Nanobody design against a nuclear transport factor 2 family protein

The target is a nuclear transport factor 2 family protein from Streptomyces inhibens.

Target sequence: MPTEEIPAAQADLLHRMYEIFNTQDVDDLTRAEFHPDVDWPNVLEGKRIHGVDGVLAYWKRQFAVAHPLVRIEGMAAEQDGRIAVHVRQGLRDANGDHWSDGTIDHVYTFRDGKVAHMEVREGTGPA

Starting nanobody, numbered sequentially: QVQLQESGGGLVQPGGSLRLSCAASGSLSSISYSGWYRQPPGKQREWVATISIFDKTLYADSVKGRFAISRDNAKNTVYLQMNDLKPEDTAVYYCNAIRNGLPSWGQGTQVTVSS

None of these binders has been made or tested; all structures and binding effects are predictions.

Round 1 makes Y33D+F54M, and the predicted hold on the target is much looser. In the parent sequence, Y33 of CDR1 packs against target L44, V65 and A66, while F54 of CDR2 meets target L91 and D93. The variant has no reliable pose. Burying aspartate among nonpolar side chains is probably costly, but both rings go at once.

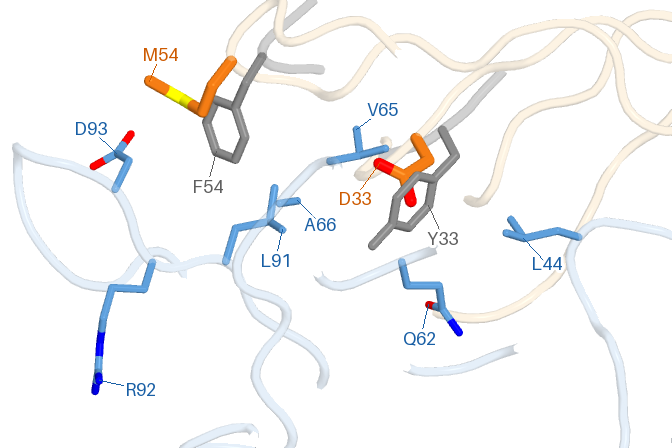
Y33D+F54M near target L44, V65, A66 and L91, with old side chains gray, new ones orange and target residues blue. Each close-up shows one of several predicted models, with close polar atoms joined by dashes; a bond that most other predictions lack is treated as absent in the text.

With Y33S+I98P in round 2, the modelled grip loosens sharply, leaving no dependable pose. Serine is probably too small to cover the surface under Y33. In CDR3, proline replaces an isoleucine resting on target V43 and L44 and may also distort the backbone.

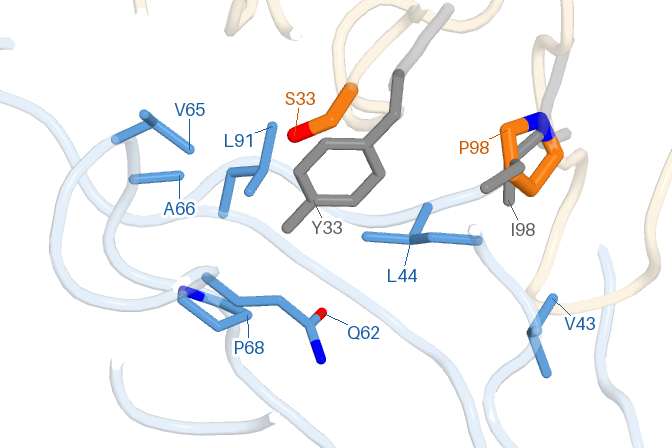
Y33S+I98P near target V43, L44, V65 and A66.

The round 3 binder, bearing K56L+N96F, is expected to stick less well than the parent sequence. K56 of CDR2 lies against target V65, and N96 of CDR3 only grazes target V43. Both replacements are more hydrophobic, but the variant's placement is too uncertain to show what goes amiss.

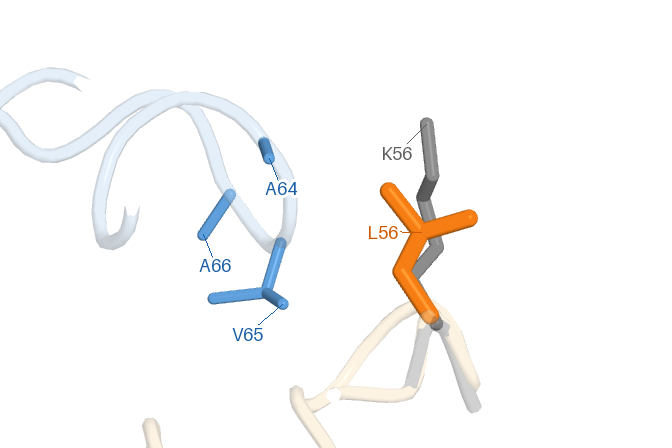
K56L near target A64, V65 and A66.

If the binder takes F54A+I98V in round 4, its complex is predicted to form about as readily. Alanine gives up the ring's contacts, and valine keeps target L44 but loses V43. The binder's I53 now packs on target L91, which may compensate. The F54 ring appears dispensable here, and the parent sequence stays.

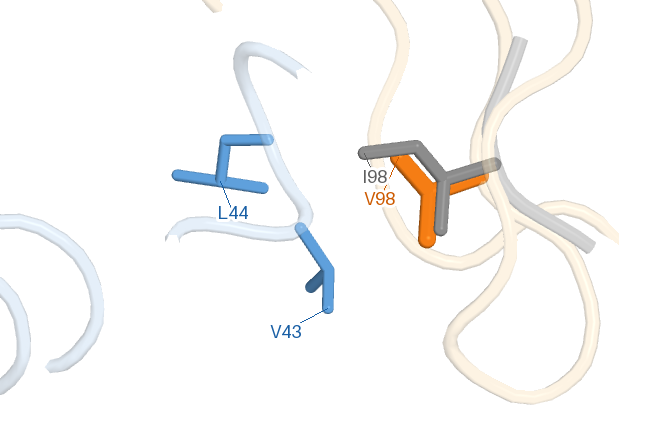
I98V near target V43 and L44.

Round 5 evaluates Y33K+N100K, which greatly hurts computed binding. Besides Y33, it removes a CDR3 asparagine that hydrogen-bonds to target S100 and the backbone of target T103. No credible pose emerges. Lysine may suit neither the nonpolar patch nor those short polar links.

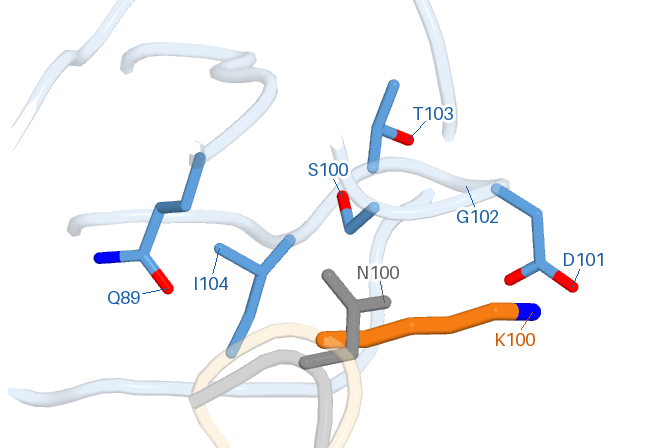
N100K near target Q89, S100 and T103.

The model suggests that K56Y+P103K, in round 6, hinders recognition. The binder's K56 contacts target V65, and its P103, in CDR3, sits on target V43. Trading proline for lysine could loosen the loop and put charge against a hydrophobic residue, though without a trustworthy pose either edit could be responsible.

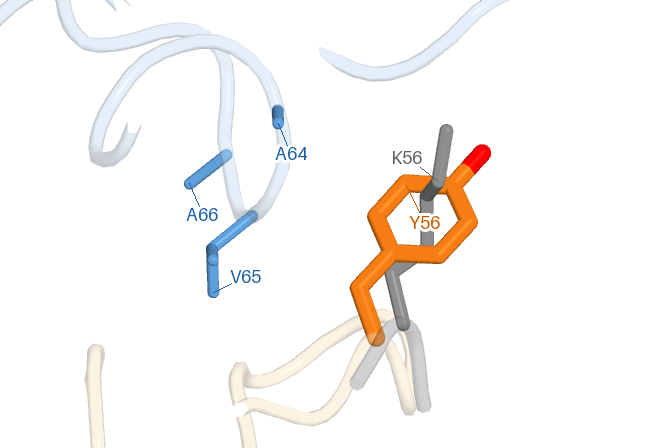
K56Y near target A64, V65 and A66.

Round 7 brings L58W+G101N, and the predicted hold is far weaker. L58 of CDR2 leans on target R61, while G101 of CDR3 brushes target V43, Q89, I104 and V120. Tryptophan may be too bulky for the leucine's place, but the complex is too poorly defined to tell.

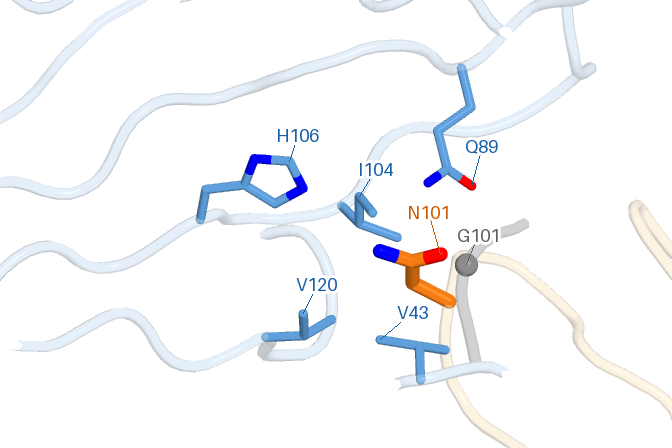
G101N near target V43, Q89, I104 and V120.

With N100Y+G101R in round 8, the modelled hold is essentially unchanged. Tyrosine exchanges the asparagine's hydrogen bonds for packing on target S100, G102 and I104. Arginine settles against target V43, Q89 and V120, and the binder's F54 picks up target R92. Added packing may offset the lost bonds, and position 101 evidently has room for a long side chain. Neither edit is kept.

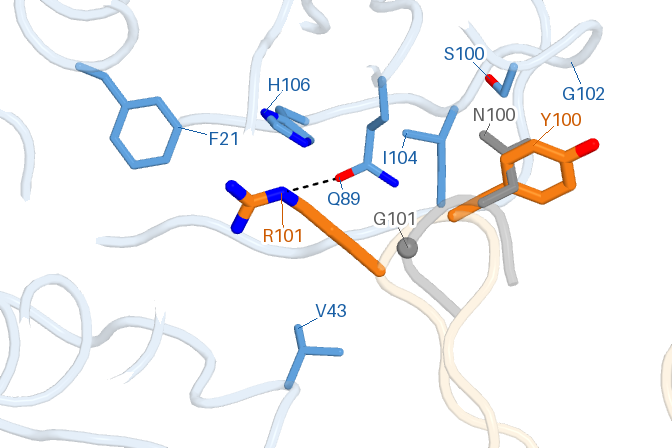
N100Y+G101R near target V43, Q89, S100 and I104.

Bearing Y33V+S52L, the round 9 binder is predicted to stick far worse than the parent sequence, with no settled pose. S52 of CDR2 nestles against target V65 and hydrogen-bonds to its backbone, which a leucine side chain cannot do. Valine keeps position 33 nonpolar but lacks the tyrosine's reach.

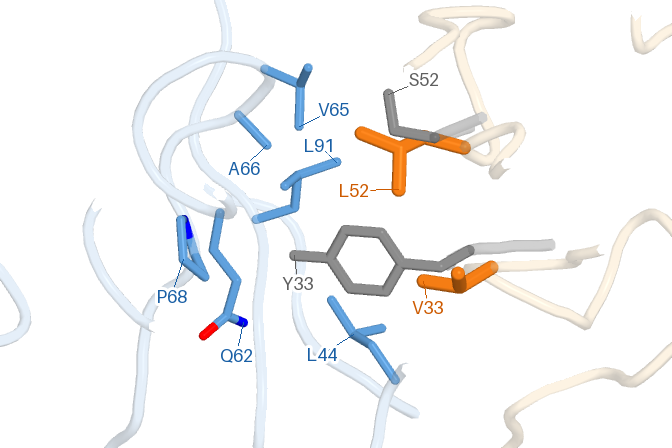
Y33V+S52L near target L44, V65 and A66.

After S32R+L58H in round 10, the complex is expected to form less readily. S32 of CDR1 makes only glancing contact with target L91, and histidine replaces the leucine lying against target R61. A long cation or a more polar ring might fit poorly, but the uncertain pose leaves the cause open.

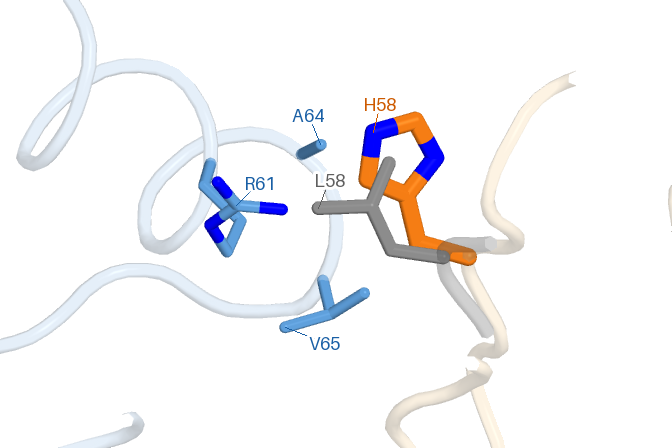
L58H near target R61, A64 and V65.

Round 11 evaluates G101S+L102R, which helps computed binding. Where glycine hardly engaged the target, serine hydrogen-bonds to target Q89. The CDR3 leucine had packed on target I104, V120 and E122; arginine keeps I104 and E122 and adds a salt bridge to the latter. These polar links plausibly outweigh the lost packing, which includes binder I98 on target L44. Both edits enter the parent sequence.

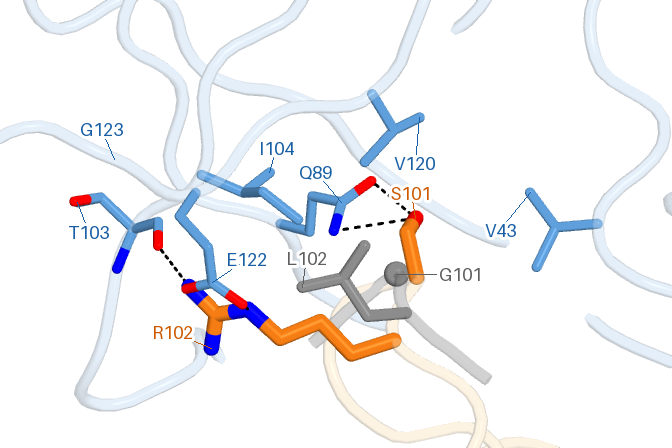
G101S+L102R near target Q89, I104, V120 and E122.

In round 12, the model suggests that S52F+S101Y severely hinders recognition, and it cannot place the binder with confidence. The serines had hydrogen-bonded to the target's V65 backbone and Q89, respectively. Since position 101 accepted arginine earlier, crowding at 52 is the likelier cause, though the pair does not prove it.

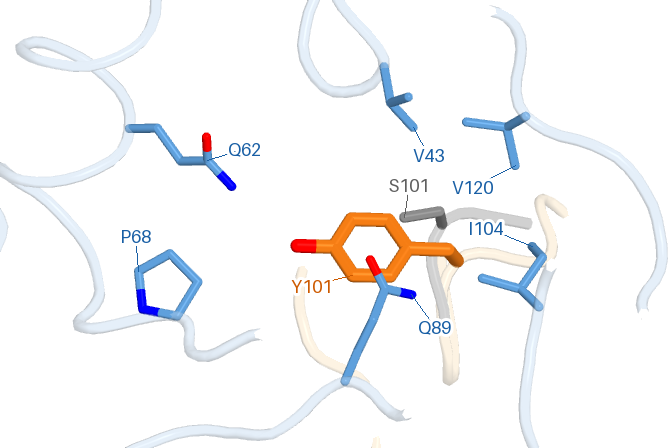
S101Y near target V43, Q89 and I104, with the variant laid onto the earlier design's pose.

Round 13 makes I53Q+I98R, and the predicted hold is neither tighter nor looser. In CDR2, glutamine turns a faint touch on target L91 into packing against L91 and W99. Arginine retains the contact with target V43 and hydrogen-bonds to its backbone. However, binder Y33 loses target V65 and binder T50 loses target L44, perhaps cancelling the gains. The parent sequence stands.

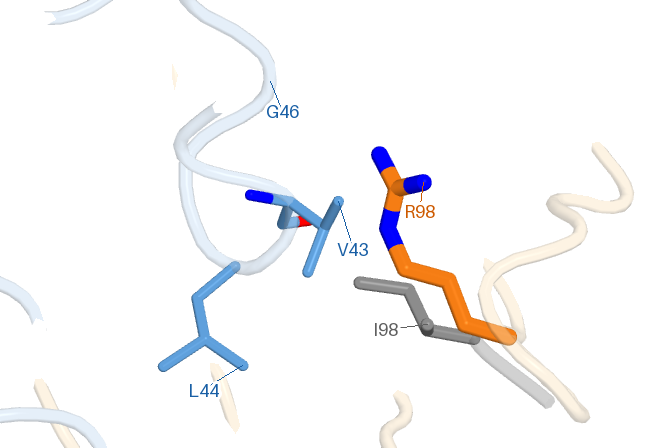
I98R near target V43, L44 and G46.

With S52D+F54M in round 14, the modelled hold weakens greatly and no convincing pose remains. F54 had been covering target A66, L91 and D93. Because alanine was tolerated there, suspicion falls on aspartate, which replaces the serine hydroxyl with a charge beside target V65. Methionine is not tested alone, however.

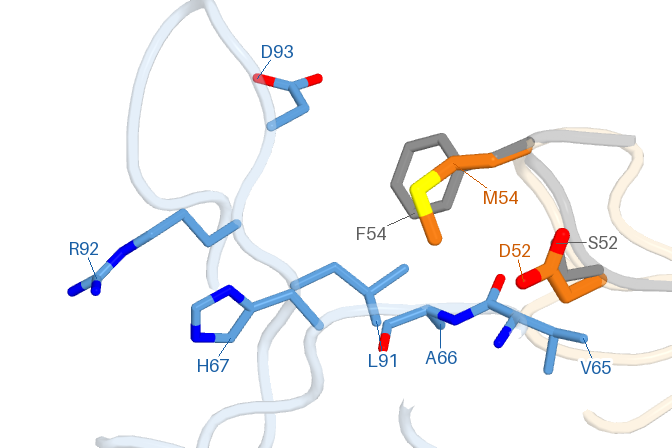
S52D+F54M near target V65, A66, L91 and D93, with the variant laid onto the earlier design's pose.

The round 15 binder, bearing S101G+R102G, is expected to stick less well than the parent sequence. Position 101 loses its hydrogen bond to target Q89, and position 102 loses all steady contact, including the salt bridge to target E122. This supports the value of the two side chains together, although adjacent glycines may also make the loop too flexible.

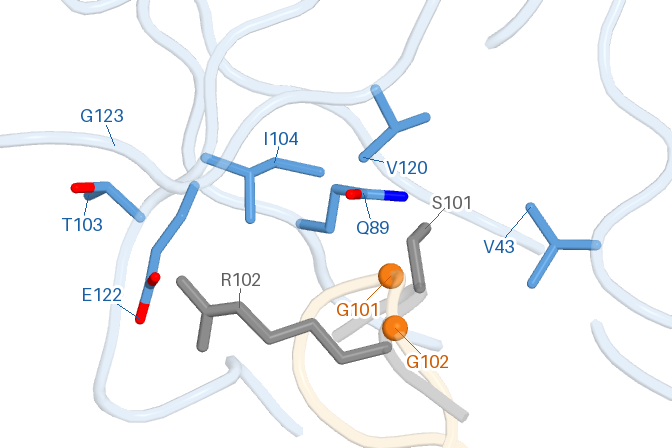
S101G+R102G near target Q89, I104 and E122.

Given S52G+T57I in round 16, the complex is predicted to form less readily. Glycine loses the hydrogen bond to target V65, which CDR2 position 57 only skims before and after. The binder shifts: its Y33, I53 and N96 gain contacts with target Q62, L91 and the L44 backbone, while its W47, T50 and F54 lose target E45, L44 and A66. The serine may therefore help fix the binder's orientation.

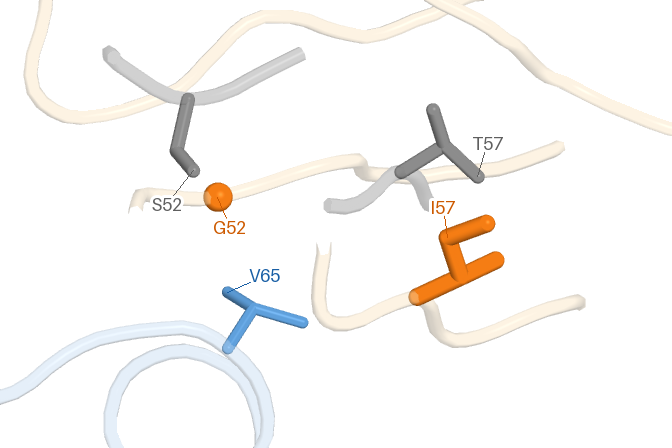
S52G+T57I near target V65.

Round 17 evaluates S32G+N100D, which improves computed binding. Position 32 remains marginal to target L91. In the parent sequence, N100 hydrogen-bonds to target Q89 and the T103 backbone; aspartate instead bonds to target S100 and, through its own backbone, to Q89. Binder I98 regains target L44 and binder S101 packs on target V43, while binder T50 loses L44. The gain may reflect a better-seated CDR3, though glycine could contribute by relaxing CDR1. Both edits are kept.

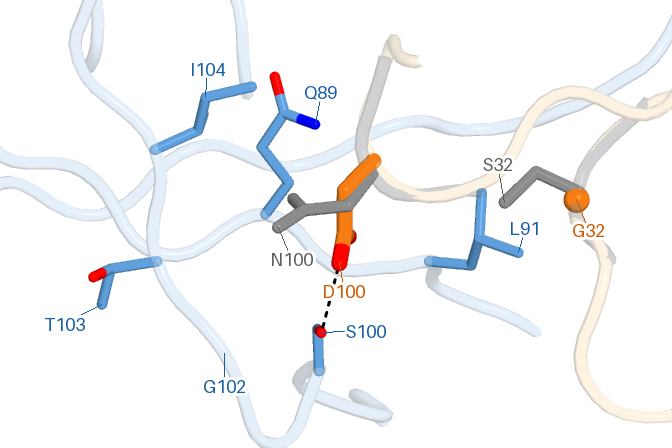
S32G+N100D near target Q89, L91, S100 and T103.

The best design carries S32G+N100D+G101S+L102R. It is predicted to bind far better than the starting nanobody, with moderate confidence in the interface.

Final sequence: QVQLQESGGGLVQPGGSLRLSCAASGSLSSIGYSGWYRQPPGKQREWVATISIFDKTLYADSVKGRFAISRDNAKNTVYLQMNDLKPEDTAVYYCNAIRDSRPSWGQGTQVTVSS

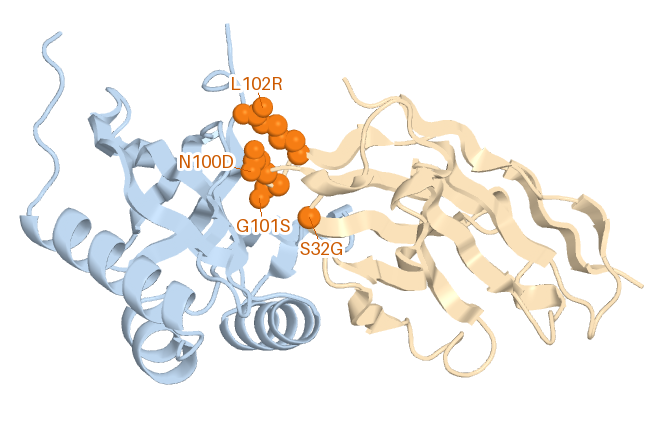
The whole final complex, with the target pale blue, the binder pale orange and side chains that differ from the start as orange spheres.

The predictions favor a binder that covers the target's nonpolar L44, V65 and A66 with tyrosine at 33 and hydrogen-bonds to the V65 backbone with a small, neutral serine at 52. Every variant replacing either fares worse, although always alongside another edit. Framework Y37, bonded to the target's L44 backbone, and W47, against target E45, are present throughout but untested. K56 and L58 flank target V65 and are best left alone, as is P103, on similarly paired evidence.

In CDR3, the predictions favor polar side chains with nearby partners: aspartate at 100 for target S100, serine at 101 for target Q89, and arginine at 102 along target I104 and E122. In the final model that arginine hydrogen-bonds to the target's T103 backbone and packs against E122, so the earlier salt bridge should not be counted on. Glycine at 32 accompanies these residues, and positions 53, 54 and 98 allow some variation. The models argue against losing the ring at 33, placing bulk, charge or glycine at 52, introducing proline at 98, and stripping 101 and 102 to glycine.